Engineer: The target is the Bsl3606 protein from Bradyrhizobium, possibly just one domain of it: MQNMARNRFEKVSEVQPDAITLLLKRDNDGASGSIVLPAAASRGRLTTDQISAQLPAQDAFRGAIRLANDVKLALVVCDPDGVWKSEWGDLYQPID

The starting design is an 85-residue minibinder: SRRERRYRRRARDTIDLLEEYGRRVEDPRNRRRIERAIRALRRARRTGSLTELQLFQLARQAARKALPNGSFFDVLRRLLKIFDD

Where do they meet?

Analyst: The site spans the target's loop residues from Leu37 to Leu55, strand residue Ile35, and a helical surface including Arg66, Leu67, Asp70 and Val71. Binder helix 3 lies against target Arg45 and Leu46, while helix 4 presents Phe73, Leu76, Arg77 and Leu80. All structures and binding effects here are computed predictions, not laboratory measurements.

Engineer: What happens with the binder mutations Leu53Phe and Asp84Pro?

Analyst: By the model, this variant is about as likely to bind as the start, which remains the current lead. In helix 3, Phe53 rests on target Arg45 as leucine does. Pro84, in the tail, gives up a salt bridge to target Arg43, with no evident net cost.

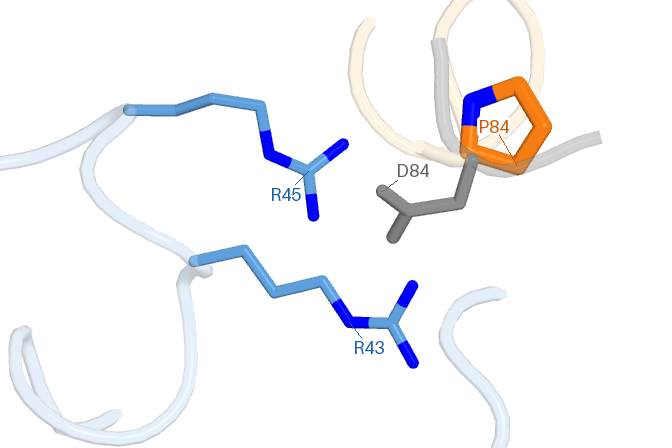
Asp84Pro beside target Arg43 and Arg45, with the old side chain gray, the new one orange and target residues blue. The close-ups each come from a single predicted structure, whose polar contacts are dashed; the discussion ignores those that don't recur across predictions.

Engineer: And Arg36Glu with Phe72Tyr?

Analyst: The model finds this variant far more likely to bind, and it becomes the current lead. In helix 4, Phe72 only grazes target Gln50, whereas tyrosine, with its added hydroxyl, hydrogen-bonds to it. Binder Arg60 also gains contact with target Leu46, and binder Leu80 with target Arg45. Position 36, in helix 2, has no steady partner, so tyrosine is the likelier contributor, though the pair cannot establish that.

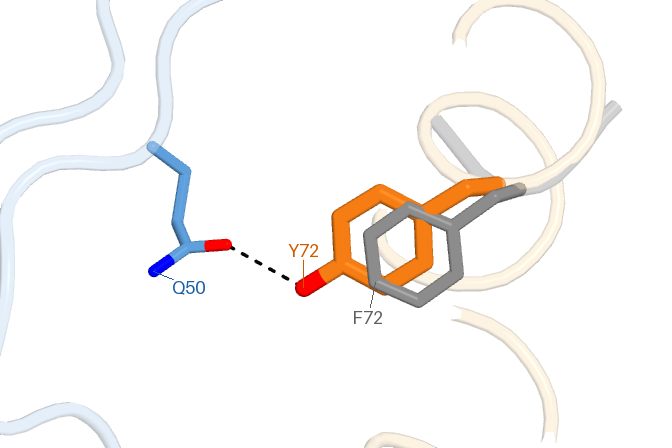
Phe72Tyr beside target Gln50.

Engineer: How about Phe56Lys and Leu80Ile?

Analyst: Binding is predicted to be less likely. Lys56 trades aromatic packing on target Arg45 and Leu46 for a hydrogen bond to the Arg45 backbone, and its helix 3 neighbours Leu53, Gln57 and Arg60 lose contacts. Ile80 still packs against the target, so a loosened helix 3 may be responsible.

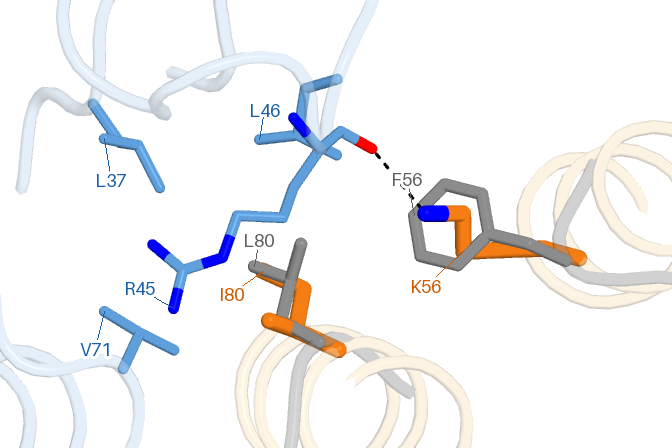
Leu80Ile and Phe56Lys with target Leu37, Arg45, Leu46 and Val71.

Engineer: What if Leu80Ile comes with Arg77Lys?

Analyst: That variant is far less likely to bind than the current lead, by the model. Arg77 lies along target Arg66, Leu67 and Asp70, forming a salt bridge with the aspartate. Lysine keeps only Leu67, suggesting that positive charge alone is insufficient. Ile80 also shifts from target Arg45 and Val71 to Leu37.

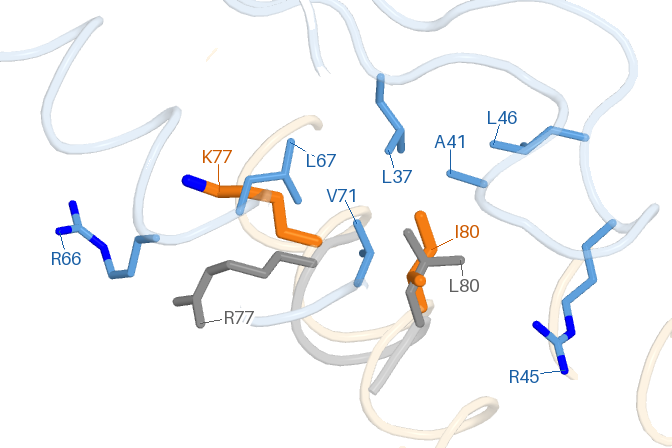
Leu80Ile and Arg77Lys among target Leu37, Arg45, Arg66, Leu67 and Val71.

Engineer: What do Thr47Asp and Tyr72Phe do?

Analyst: They make binding less likely in the model. Removing the hydroxyl removes the hydrogen bond to target Gln50, and binder Asn69 loses its bond to the backbone of target Ala53. That supports a role for tyrosine, although Asp47 in helix 2, with no steady target contact, could act indirectly.

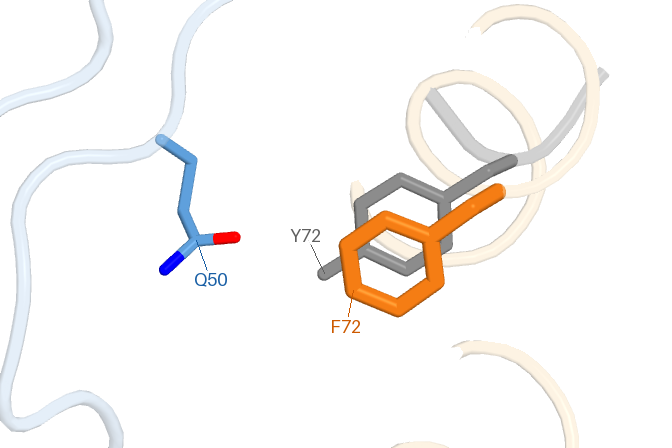
Tyr72Phe next to target Gln50.

Engineer: And Asn69Thr with Phe73Trp, both in helix 4?

Analyst: The prediction is a design less likely to bind. Tryptophan touches the same target residues as Phe73: Ile35, Gln50, Ile51, Ser52 and Leu67. Thr69, however, loses asparagine's packing on target Ser52 and its bond to the Ala53 backbone. Either that loss or the bulkier ring could be the cause.

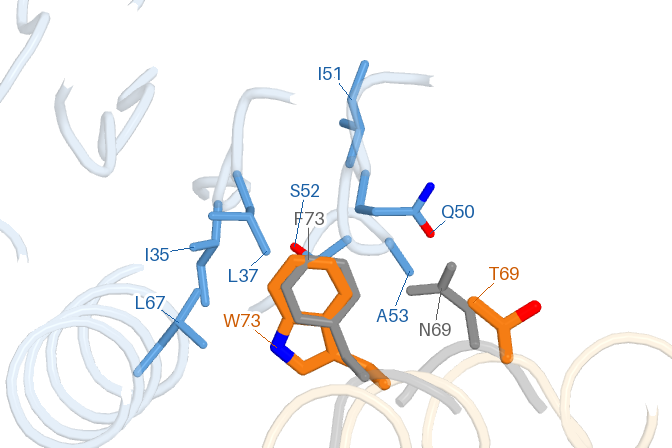
Phe73Trp and Asn69Thr with target Ile35, Gln50, Ser52, Ala53 and Leu67.

Engineer: How do Asp74Glu and Arg77Met fare?

Analyst: By the model, binding becomes far less likely. Methionine keeps a hydrophobic contact with target Leu67 but cannot form the salt bridge to Asp70, and binder Leu80 lets go of target Arg45. Position 74 hardly engages the target either way, which points tentatively to the loss of arginine.

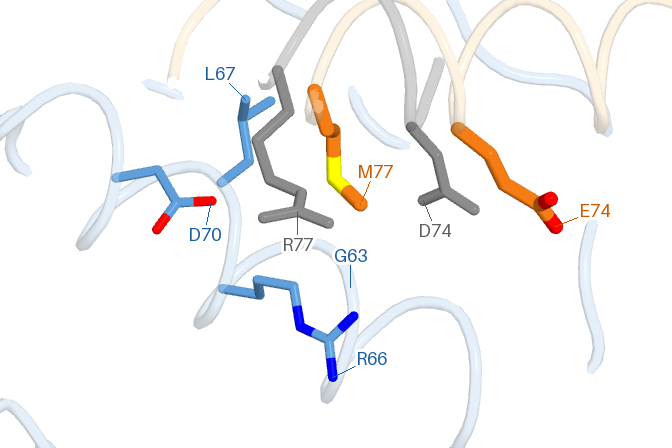
Arg77Met and Asp74Glu near target Gly63, Arg66, Leu67 and Asp70.

Engineer: What about Arg64Gln and Gly70Leu?

Analyst: This variant is more likely to bind, by the model, and both mutations join the current lead. Glycine has no side chain to offer, while Leu70 reaches from helix 4 to target Leu55, plausibly burying more hydrophobic surface. Gln64, in helix 3, only brushes target Gln50, and its share is unresolved.

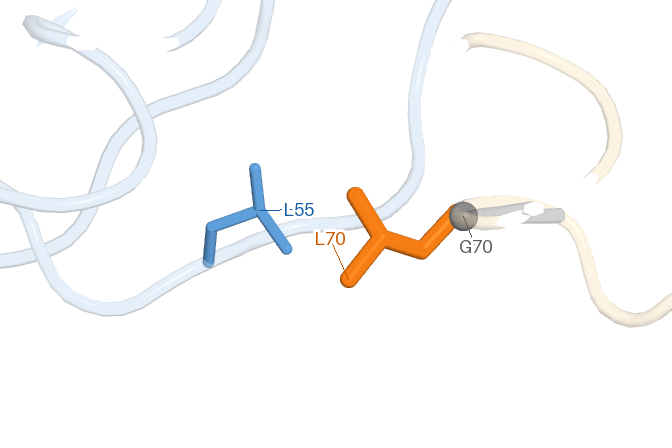
Gly70Leu beside target Leu55.

Engineer: And Phe73Trp together with Leu80Gly?

Analyst: The model rates it far less likely to bind and cannot place it reliably, so there are no new contacts to interpret. Glycine removes the side chain that meets target Arg45 and Val71, and its flexibility may weaken helix 4. Tryptophan may contribute too.

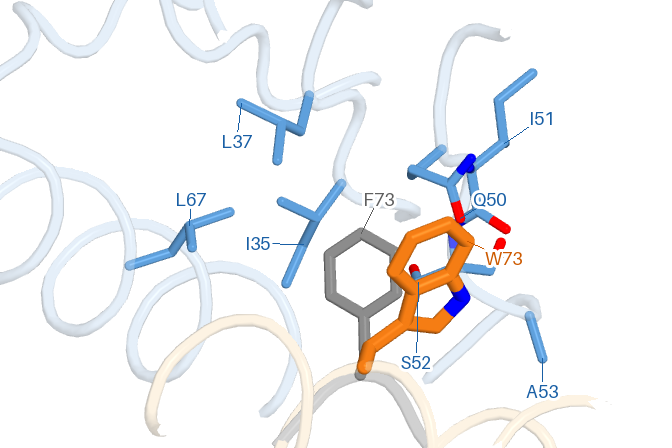
Phe73Trp laid onto the earlier design's pose, with target Ile35, Gln50, Ile51, Ser52 and Leu67.

Engineer: What comes of Gln57Met and Asp84Tyr?

Analyst: Binding is far less likely, according to the model. Methionine cannot reproduce glutamine's hydrogen bond to the backbone of target Arg45. Tyr84 leans on target Arg43 and Val71 but forfeits aspartate's salt bridges to Arg43 and Lys72. The added packing seems a poor exchange for those polar links.

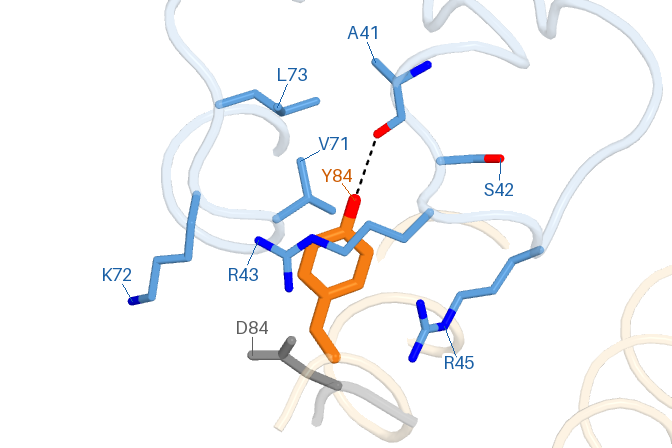
Asp84Tyr among target Arg43, Arg45, Val71 and Lys72.

Engineer: How about Arg60Gln with Tyr72Asp?

Analyst: The pair leaves the design far less likely to bind in the model. Gln60 keeps its contact with target Leu46 and hydrogen-bonds to Gln50. Asp72 abandons target Gln50 for a salt bridge with Arg66, while binder Asn69 loses target Ser52 and Ala53. The new charge pair may draw this end of helix 4 out of position.

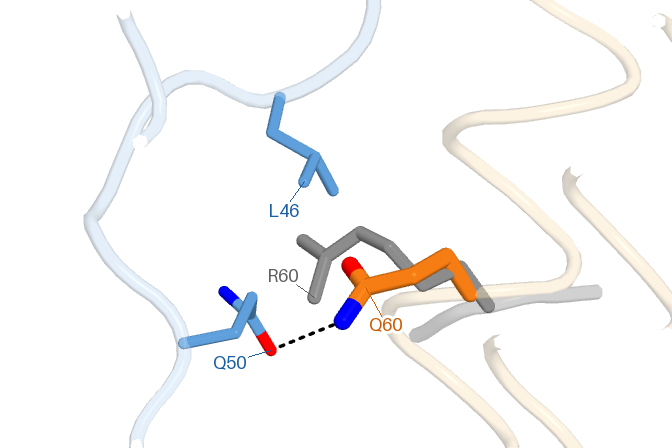
Arg60Gln beside target Leu46 and Gln50.

Engineer: And Arg60His with Phe73Ala?

Analyst: This one is predicted to be far less likely to bind, with no dependable placement on the target. Alanine removes the ring that spans target Ile35, Leu67 and Gln50 through Ser52. Losing that anchor is a plausible cause, though histidine's effect is not separated from it.

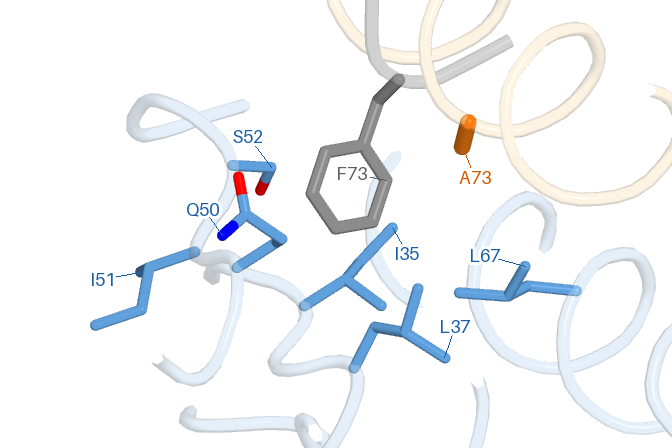
Phe73Ala with target Ile35, Leu37, Gln50, Ile51, Ser52 and Leu67.

Engineer: What if Arg60Gln is paired with Asn69Ser?

Analyst: Binding becomes far more likely, by the model, making this the current lead. Gln60 still rests on target Leu46, and the smaller Ser69 keeps the backbone bond to target Ala53 while releasing Ser52. Binder Leu70 gains target Asp59 and binder Leu76 gains target Leu46, although the tail's bridge to target Lys72 disappears. Shorter side chains may let the helices settle closer. Since Gln60 is compatible with a gain, its earlier partner Asp72 looks more suspect.

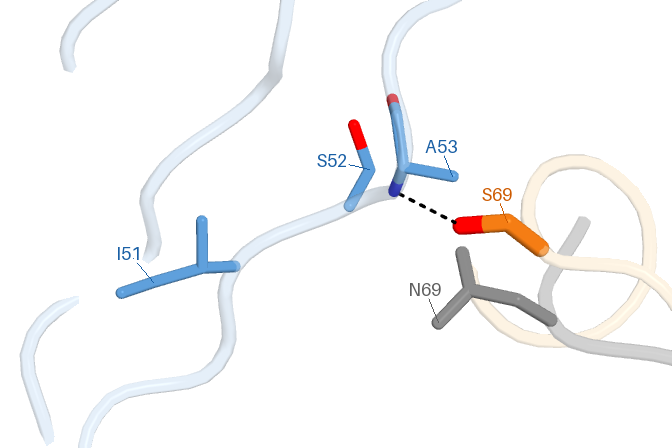
Asn69Ser beside target Ile51, Ser52 and Ala53.

Engineer: From there, what do Gln60Ile and Ser69Glu do?

Analyst: They yield a variant the model considers far less likely to bind. Branched Ile60 scarcely reaches target Leu46. Glu69 preserves the bond to target Ala53, but binder Leu70 and Leu80 lose target Asp59 and Arg45, respectively. Looser seating is possible, though these contacts only partly explain so large a drop.

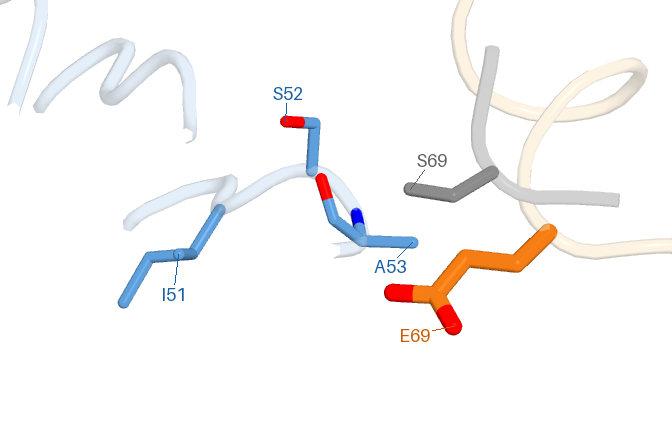
Ser69Glu beside target Ile51, Ser52 and Ala53.

Engineer: And Phe73Tyr with Arg77Ile?

Analyst: It is less likely to bind, by the model. Tyr73 adds hydrogen bonds to the target backbone at Ile35, Gln50 and Ser52. Ile77 touches target Leu67, Asp70 and Val71 without a salt bridge, and binder Asp74 now sits near the like-charged target Asp70. The new bonds may not repay the lost charge pairing or the cost of burying a hydroxyl.

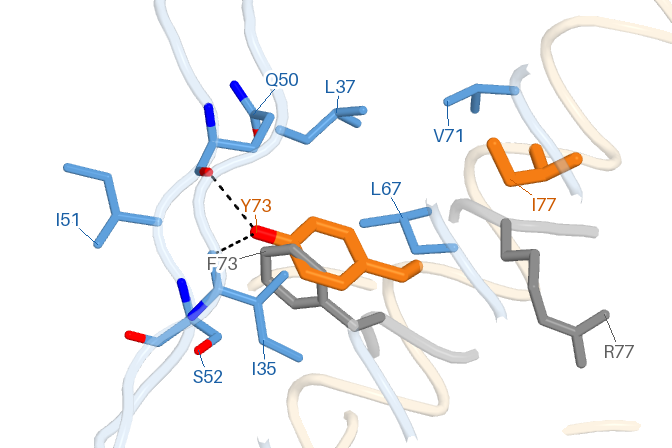
Phe73Tyr and Arg77Ile with target Ile35, Gln50, Ser52, Leu67 and Val71.

Engineer: What about Leu76Met and Arg77Gln?

Analyst: The modelled likelihood of binding falls. Leu76 connects target Leu37, Leu46 and Gln50, whereas methionine meets only Leu37. Neutral Gln77 touches target Asp70 but loses the salt bridge and the packing on Arg66 and Leu67. Both mutations thin the interface, so either could matter.

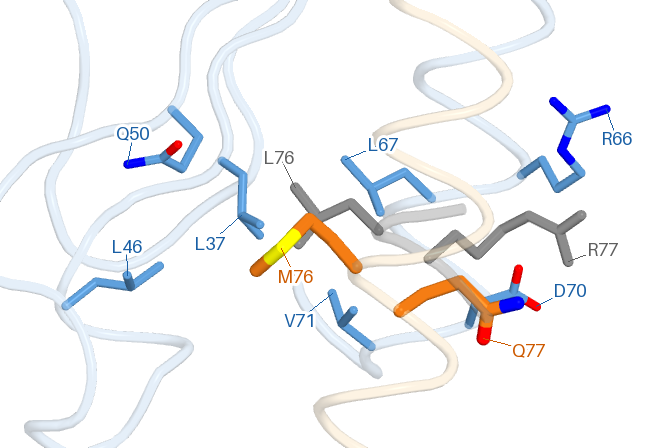
Arg77Gln and Leu76Met with target Leu37, Leu46, Gln50, Arg66, Leu67 and Asp70.

Engineer: How do Thr47Ser and Gln54Glu fare?

Analyst: The model sees binding as about equally likely, and the current lead stays. These positions, in helices 2 and 3, make no lasting target contact before or after, which fits their apparent tolerance.

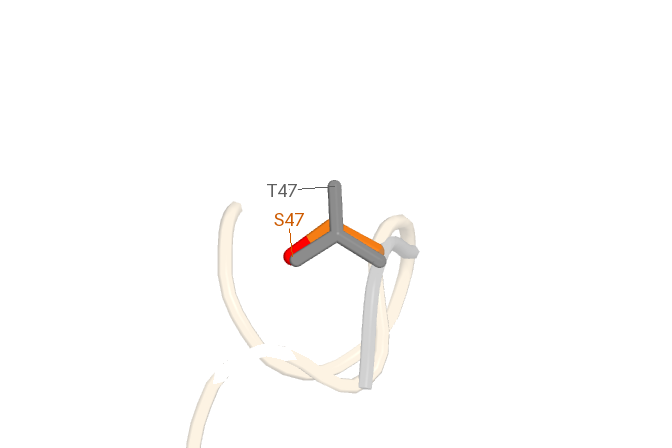
Thr47Ser, with no target residue close enough to be drawn.

Engineer: And Phe73Met with Lys81Tyr?

Analyst: That design is far less likely to bind, the model predicts. Flexible methionine retains target Ile35 and Ser52 but misses Gln50, Ile51 and Leu67, apparently covering less than the flat ring. Farther along helix 4, Tyr81 loses lysine's contact with the acidic target Asp70.

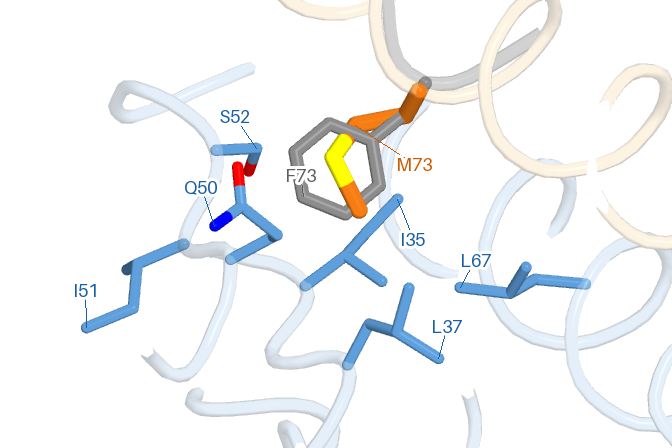
Phe73Met among target Ile35, Leu37, Gln50, Ile51, Ser52 and Leu67.

Engineer: What happens with Leu53Gln and Arg77Glu?

Analyst: Binding comes out less likely in the model. Gln53 adds hydrogen bonds to target Arg45, but Glu77 puts a negative charge beside target Asp70, replacing the salt bridge with probable repulsion. Binder Phe73 and Leu80 also lose target Ile35 and Val71, respectively.

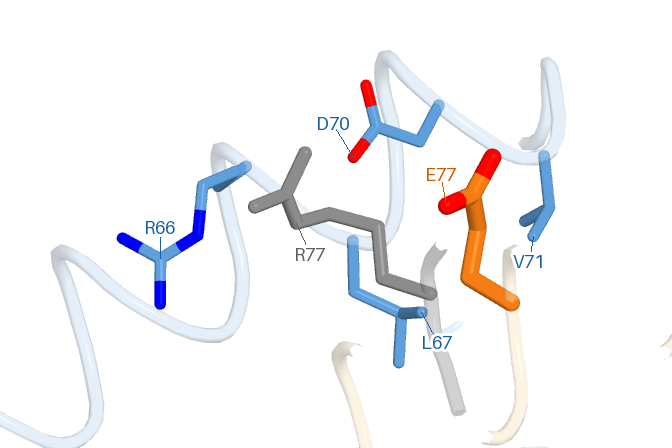
Arg77Glu near target Arg66, Leu67, Asp70 and Val71.

Engineer: Which design is best overall?

Analyst: The current lead, carrying Arg36Glu, Arg60Gln, Arg64Gln, Asn69Ser, Gly70Leu and Phe72Tyr. By the model, it is far more likely to bind than the start, and its interface is predicted with confidence. Its sequence is: SRRERRYRRRARDTIDLLEEYGRRVEDPRNRRRIEEAIRALRRARRTGSLTELQLFQLAQQAAQKALPSLSYFDVLRRLLKIFDD

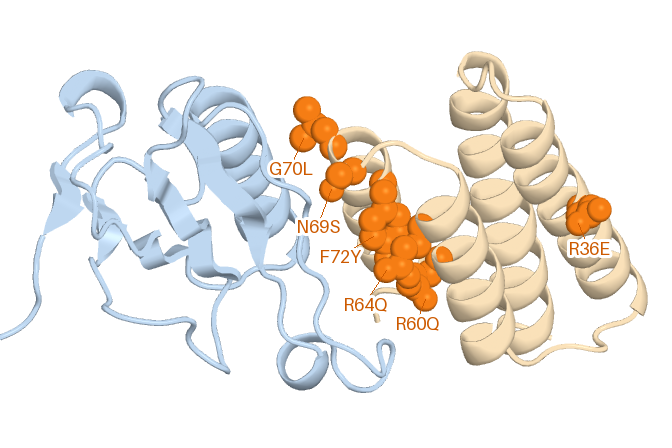
The final complex, with the target pale blue, the binder pale orange and side chains that differ from the start as orange spheres.

Engineer: So what does this target want from a binder?

Analyst: The mutations come in pairs, so preferences at single positions are inferences. The predictions favor a hydrophobic face on helix 4: Phe73 against target Ile35 and Leu67, with leucines at 70, 76 and 80 meeting target Leu55, Leu46 and Val71, respectively. Around it they favor specific polar partners: a small Ser69 for the backbone of target Ala53, Tyr72 for target Gln50, and a long, positive Arg77 for target Asp70. On helix 3, aromatic Phe56 and polar Gln57 and Gln60 hold the target loop at Arg45 and Leu46.

Every variant replacing binder Phe73, Arg77 or Leu80 fares worse in the model, even with similar chemistry. The predictions also caution against acidic side chains at binder positions 69, 72 and 77, and against gaining a hydrogen bond or salt bridge at the expense of established contacts.